Nanobody variants against the bacterial regulator MraZ

The target is MraZ, a bacterial transcriptional regulator. The site combines its N-terminal loop and strand, a nearby region with acidic side chains, and a largely hydrophobic C-terminal helix and tail.

Target sequence: MFLGEYHTKFTGQGRIILPKKFRFELSGGKELILSRGFEGCIWGFSIEKWKNEAEKQLEITATEEKARNLRRYLFSAAESVVLDDQGRFIISKLLLDYAQLKGEVVIVGAGDHFEIWDPLKWQKLISELMI

Starting nanobody: QVQLVESGGGLVQAGGSLRLSCAASGFTDGILRMAWFRRAPGKEREFVAAITVQDGKLFYTDSVKGRFTISRDHAKNTVSLQMNSLRPEDTAVYYCAALALDVSRRRLESYWGQGTRVTVSA

Structure prediction before any mutation:
């Protein structure tokens, strides 16, 4: 499971390090799936967890408009990325722009996936949850 | 069952110090951060300080920077707030809080203590 809150920085053009504990959850794999999340964050999955999430979405009847829109939202922005030898990966310009990521980011475990947030957006969400 | 219990409040003269403590129990894995909030008489509850559990990053509201220090004992799931150079405007009920992921429900939950009163006399 992906657990915890980690504050980190880009080390270059859209490149960041995945926390060591999250790299451990990949069981030796180096591939991630990134997609649009909700509230302007990026969702990240191991390949295994992505397949499980994709199977859940594909089992929902496509004739329901809400189900079709969710599929489009999740699958149309999904990208495979690969960790380098130092555990770093590159976020595409599409996802960087969507999440409005700059020099600093927050990586948050959400159980079956992780999320990448702009620190100010993350703090705003926390402030709304802790009032 | 998740519980947060504050202690260490009291009456102190301006310029003095107090140390608040918060004992957390009943938490499973998934605590993201622990925090202190306060509510002054006639005002809304406001953020004071927080610490992230996994990487120890510290956050403070501007009015307490340099005077208050949040710290965590990772072995006991306790958080402390060292309050130095206290001012009458620091008078409030201080609440311990935790933000945690409920893994089974895939949602963030906030947990709150009952508070401990701090009174700073002129």
């Amino acid at each position: 499971m992906f657990l915890g809150e980690y504050h980190t920085k880009f080390t270059g053009q859209g490149r960041i390090i995945l926390p060591k504990k999250f790299r451990f959850e990949l069981s030796g794999g180096k591939e991630l799936i990134l997609s649009r999340g909700f509230e302007g964050c990026i969702w990240g999955f191991s390949i295994e967890k992505w397949k499980n999430e994709a199977e859940k979405q594909l089992e929902i009847t496509a004739t329901e408009e809400k189900a079709r829109n969710l599929r489009r939202y999740l699958f149309s922005a999904a990208e495979s990325v690969v960790l380098d030898d130092q555990g770093r990966f590159i976020i595409s310009k599409l996802l960087l722009d969507y999440a409005q990521l700059k020099g600093e980011v927050v990586i948050v475990g959400a159980g079956d996936h992780f999320e990448i947030w702009d620190p100010l957006k993350w703090q705003k969400l926390i402030s709304e949850l802790m009032i | 069952q998740v519980q947060l219990v504050e202690s260490g409040g009291g009456l102190v003269q301006a310029g003095g110090s107090l140390r608040l403590s918060c004992a957390a129990s009943g938490f499973t894995d998934g605590i993201l951060r622990m925090a202190w909030f306060r509510r002054a008489p006639g005002k809304e509850r406001e953020f004071v300080a927080a610490i992230t559990v996994q990487d120890g990053k510290l956050f403070y509201t501007d009015s307490v920077k340099g005077r208050f220090t949040i710290s965590r004992d990772h072995a006991k799931n306790t958080v402390s707030l060292q309050m130095n150079s206290l001012r009458p405007e620091d008078t409030a009920v201080y609440y311990c809080a935790a933000l945690a992921l409920d893994v089974s429900r895939r949602r963030l939950e906030s947990y709150w203590g009952q508070g401990t009163r701090v009174t700073v006399s002129a």

All structures and outcomes here are model predictions, not experimental results. Numbering is sequential along each chain rather than by an antibody scheme, and residues are the nanobody's unless assigned to MraZ. The starting nanobody is the first lead.

1. The pair p.Leu32Met and p.Gln54Phe is predicted to be harmful. In the starting design, Leu32 in CDR1 rests against MraZ Glu5 and Trp122, and Gln54 in CDR2 against MraZ Gly4 and Tyr6. The variant cannot be placed reliably, and neither mutation can be blamed individually.

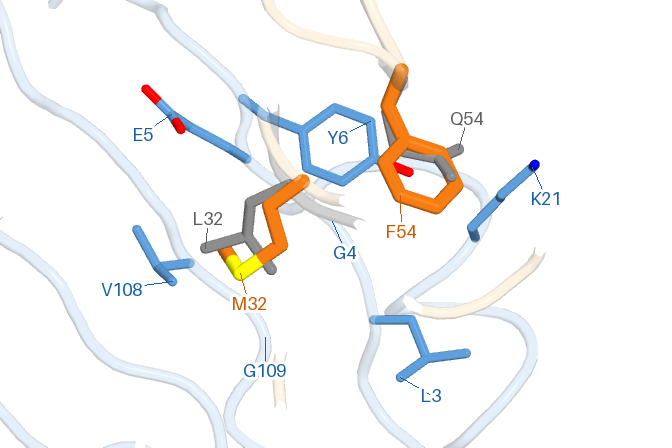
Mutations p.Gln54Phe and p.Leu32Met near MraZ Gly4, Glu5 and Tyr6, with old side chains gray, new ones orange and target residues blue. In every panel, a dashed line is a polar contact in that particular model; only those that persist from model to model count as bonds in the text.

2. With p.Leu108Tyr, predicted affinity rises sharply. Leu108 in CDR3 lies against MraZ Trp122 and Leu129. Tyrosine keeps the tryptophan contact and adds hydrogen bonds to MraZ Glu115 and the Gly109 backbone, so a ring with a polar tip seems to suit this partly polar spot. Elsewhere, Leu99 reaches MraZ Leu129 and Arg106 gains a salt bridge to MraZ Glu53. This becomes the current lead.

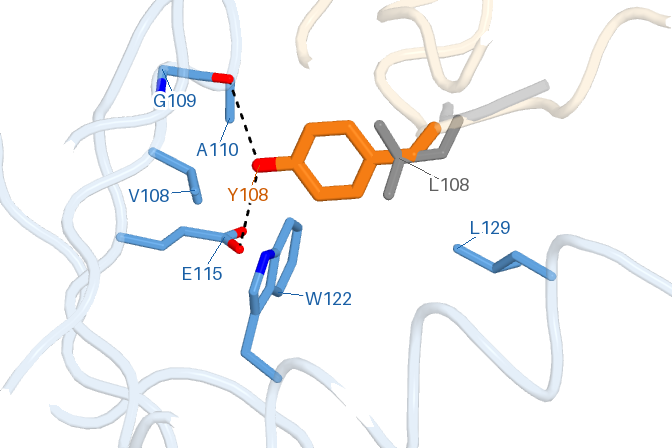
Mutation p.Leu108Tyr among MraZ Gly109, Glu115, Trp122 and Leu129.

3. The p.Leu101Asp design is expected to be a much weaker binder than the current lead. Leu101 in CDR3 covers MraZ Ala110, whereas aspartate finds no lasting partner and the nanobody sits differently. Burying a charge against alanine is probably costly.

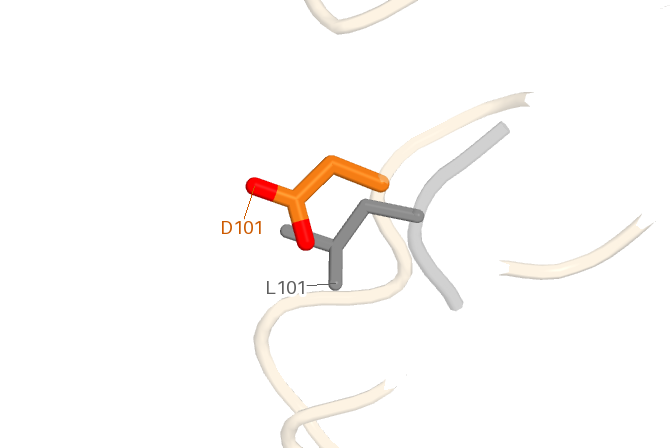
Mutation p.Leu101Asp, with the old binder overlaid on the new pose and no MraZ residue close enough to draw.

4. Predicted binding is far weaker with p.Ser110Glu. Ser110 in CDR3 hydrogen-bonds to the backbone of MraZ Leu129 and sits against Met130 beside it. The variant has no dependable pose, but a long, charged side chain plausibly cannot fit where serine's small hydroxyl does.

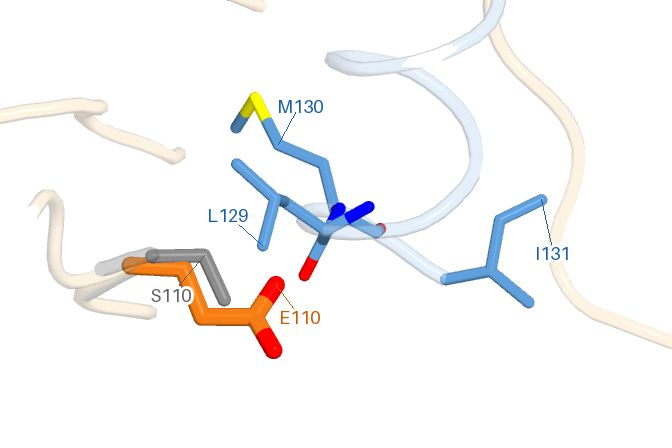
Mutation p.Ser110Glu beside MraZ Leu129, Met130 and Ile131.

5. Combining p.Asp55Ile and p.Leu101Met gives a poorer predicted binder. In CDR2, Asp55's hydrogen bond to the MraZ His7 backbone gives way to simple packing on that residue. Met101 still covers MraZ Ala110, while Tyr108 loses its bond to MraZ Gly109. The lost bond at position 55 is a reasonable suspect, though the mutations are not separated.

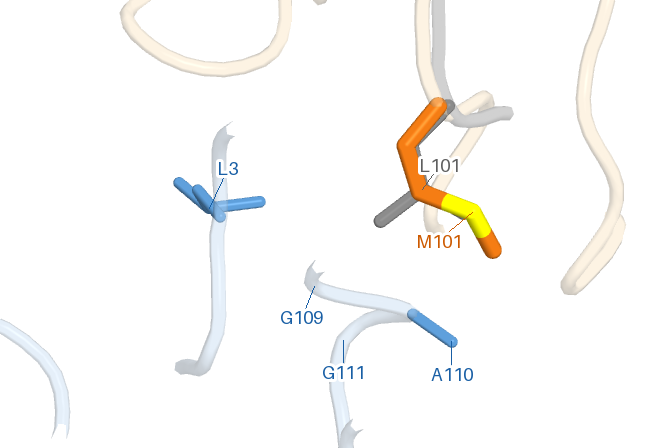
Mutation p.Leu101Met near MraZ Leu3, Gly109, Ala110 and Gly111.

6. Combining p.Asp29Glu and p.Gln54Gly gives a better predicted binder. Position 29 in CDR1 only grazes MraZ Leu3 either way, and glycine gives up most of Gln54's packing. However, neighbouring Asp55 gains a backbone-to-backbone hydrogen bond with MraZ Glu5 and contact with MraZ Tyr6. Phe27 replaces Val103 against MraZ Met1, and Tyr108 loses its bond to MraZ Gly109. Glycine may let CDR2 settle closer to the strand, but neither mutation is tested alone. Both carry forward into the new lead.

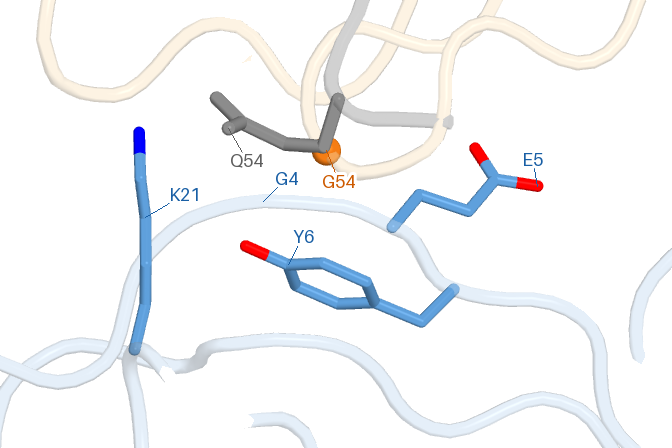
Mutation p.Gln54Gly beside MraZ Gly4, Glu5 and Tyr6.

7. On its own, p.Asp55Leu is predicted to be very harmful. In the current lead, Asp55 engages MraZ Glu5, Tyr6 and His7; with leucine, no convincing complex emerges. A leucine side chain cannot hydrogen-bond to the target's backbone, which may explain the loss.

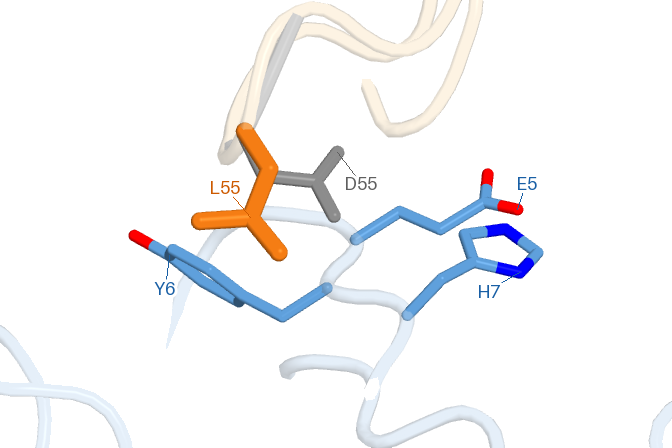
Mutation p.Asp55Leu, overlaid on the earlier pose, with MraZ Glu5, Tyr6 and His7.

8. Predicted affinity falls steeply when p.Asp55Leu is paired with p.Phe59Leu. Phe59 in CDR2 only brushes MraZ His7 in the current lead, and the variant's placement is uncertain. Since Leu55 alone produces a large drop, this says little about position 59.

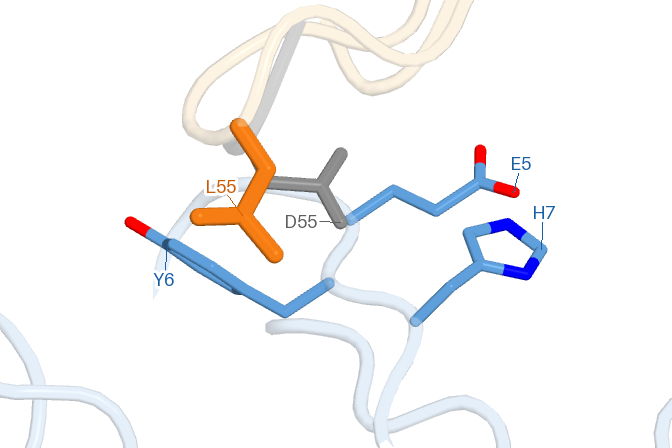
Mutation p.Asp55Leu from the paired design, overlaid on the earlier pose, near MraZ Glu5, Tyr6 and His7.

9. The p.Arg106Tyr design is a far poorer predicted binder. Arg106 in CDR3 forms salt bridges with MraZ Glu53 and Asp112. The variant yields no trustworthy pose, but neutral tyrosine cannot pair with those charges, a likely cause.

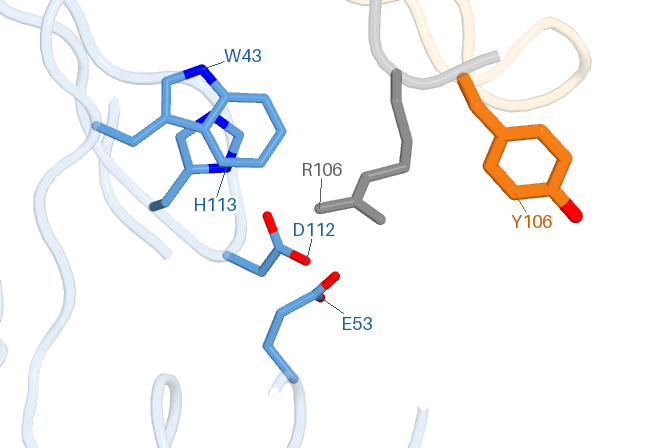
Mutation p.Arg106Tyr, overlaid on the earlier pose, with MraZ Trp43, Glu53, Asp112 and His113.

10. With p.Arg33Tyr and p.Gly54Asp together, predicted binding is much weaker. Arg33 in CDR1 forms a salt bridge with MraZ Glu5 and leans on MraZ Ile126, while Gly54 skims that same glutamate. Removing a positive charge and adding a negative one there could both hurt, although no reliable pose is available to check.

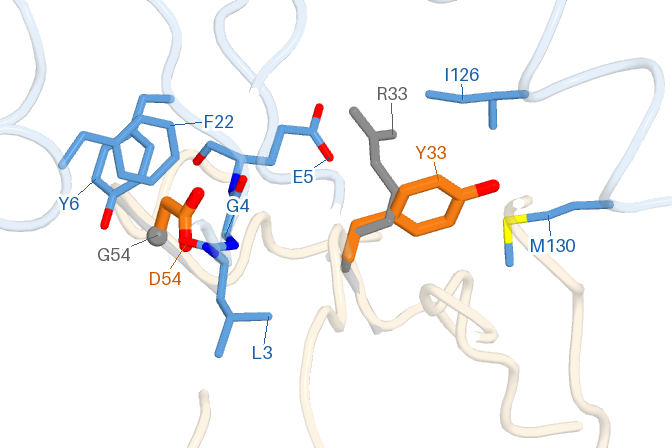
Mutations p.Arg33Tyr and p.Gly54Asp, overlaid on the earlier pose, near MraZ Glu5, Tyr6 and Ile126.

11. The design carrying p.Leu32Ile and p.Arg106Leu is expected to be a much weaker binder. Ile32 keeps leucine's contacts with MraZ Gly4 and Trp122, but Leu106 loses the salt bridges and scarcely reaches MraZ Ala110 and Asp112. Tyr108 regains its bond to MraZ Gly109 and loses packing against MraZ Glu115. Read alongside design 9, this suggests the missing charge matters, without clearing Ile32.

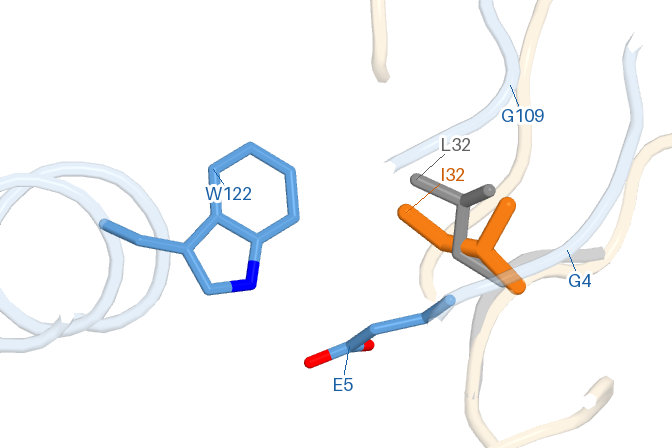
Mutation p.Leu32Ile among MraZ Gly4, Glu5, Gly109 and Trp122.

12. Together, p.Gly54Tyr and p.Ala97Trp are predicted to be very harmful. Gly54 makes only glancing contact with MraZ Glu5 and Tyr6, as does Ala97 in CDR3 with MraZ Met130. The variant has no well-defined placement; one or both positions may lack room for a large ring.

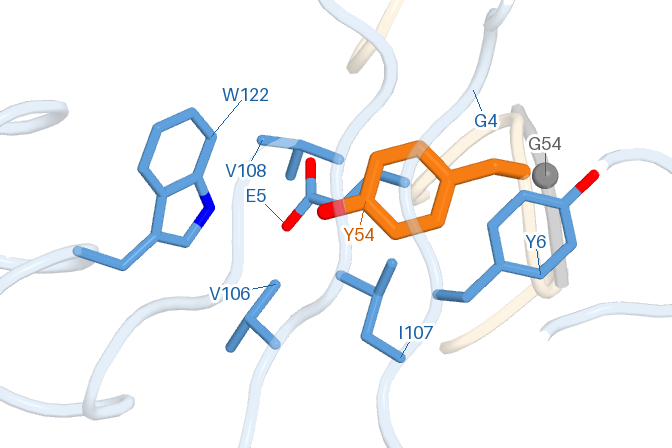
Mutation p.Gly54Tyr, overlaid on the earlier pose, near MraZ Gly4, Glu5, Tyr6 and Trp122.

13. Introducing p.Gly54Asp and p.Leu99Tyr makes predicted affinity fall sharply. Leu99 in CDR3 nestles among MraZ Trp122, Ile126, Leu129 and Met130. Tyrosine may be too bulky or polar for that patch, and Asp54 may repel MraZ Glu5. Without a credible pose or single mutants, the cause stays open.

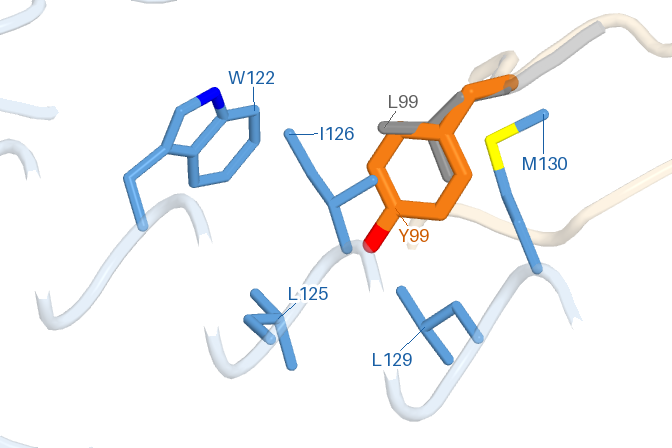
Mutation p.Leu99Tyr, overlaid on the earlier pose, with MraZ Trp122, Ile126, Leu129 and Met130.

14. A far poorer predicted binder results from p.Asp55His with p.Tyr108Asn. These replace both the aspartate lying along MraZ Glu5 to His7 and the tyrosine spanning MraZ Glu115 and Trp122. Asparagine is probably too short for that span, but the new contacts cannot be modelled reliably and either mutation could be responsible.

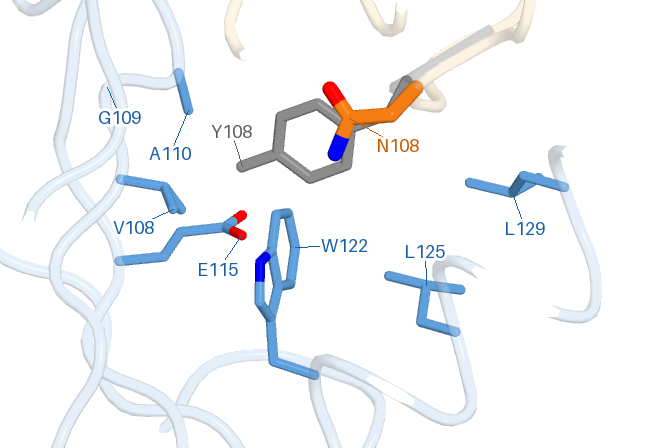
Mutation p.Tyr108Asn, overlaid on the earlier pose, near MraZ Gly109, Glu115 and Trp122.

15. Predicted binding is weaker with p.Glu29Phe. Glu29 lightly touches MraZ Leu3, and phenylalanine makes no persistent contact. Packing is also lost between Phe27 and MraZ Met1, Leu99 and MraZ Trp122, and Tyr108 and MraZ Glu115. The effect looks indirect, and the local contacts do not explain it.

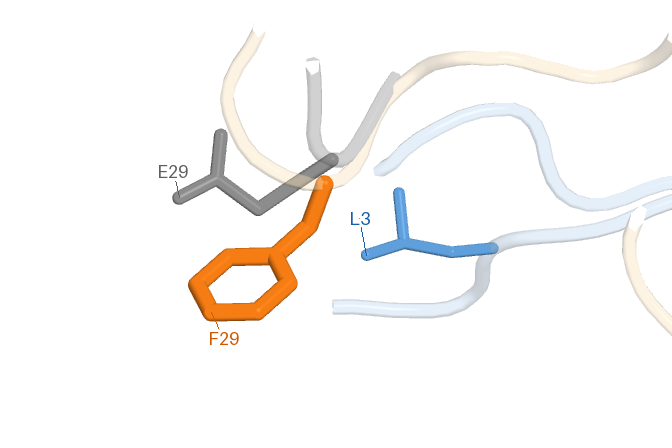
Mutation p.Glu29Phe near MraZ Leu3.

The best overall is design 6, carrying p.Asp29Glu, p.Gln54Gly and p.Leu108Tyr. It is a far better predicted binder than the start, and its interface is modelled with confidence.

Final sequence: QVQLVESGGGLVQAGGSLRLSCAASGFTEGILRMAWFRRAPGKEREFVAAITVGDGKLFYTDSVKGRFTISRDHAKNTVSLQMNSLRPEDTAVYYCAALALDVSRRRYESYWGQGTRVTVSA

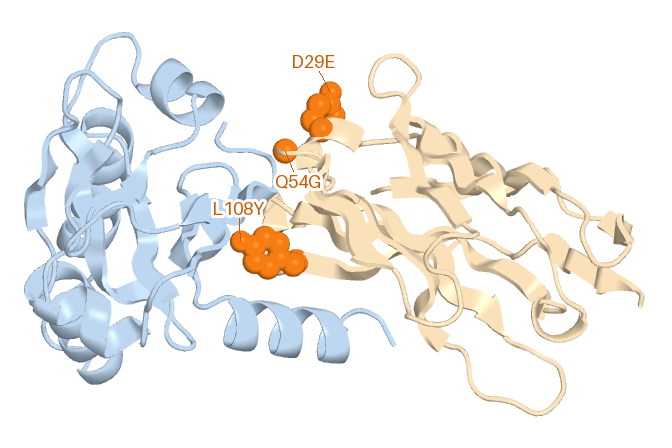
The whole final complex, with MraZ pale blue, the nanobody pale orange and side chains that differ from the start as orange spheres.

So what does MraZ want from a binder? At its acidic residues, the predictions favor a positive Arg106 pairing with MraZ Glu53 and Asp112, and Tyr108 offering a hydroxyl to MraZ Glu115 and a ring to MraZ Trp122. Along the N-terminal strand, they favor a hydrogen-bonding Asp55 next to a small Gly54, with Arg33 countering MraZ Glu5, although the evidence for positions 33 and 54 comes only from paired mutations.

On the nonpolar surfaces, the favored design keeps Leu101 on MraZ Ala110, Leu32 and Leu99 against the C-terminal helix, and a small Ser110 with framework Phe37 and Trp112 around MraZ Met130. The predictions argue against acidic residues at 101 or 110, aliphatic ones at 55, neutral ones at 106 and phenylalanine at 29, and more tentatively against large rings at 54, 97 and 99.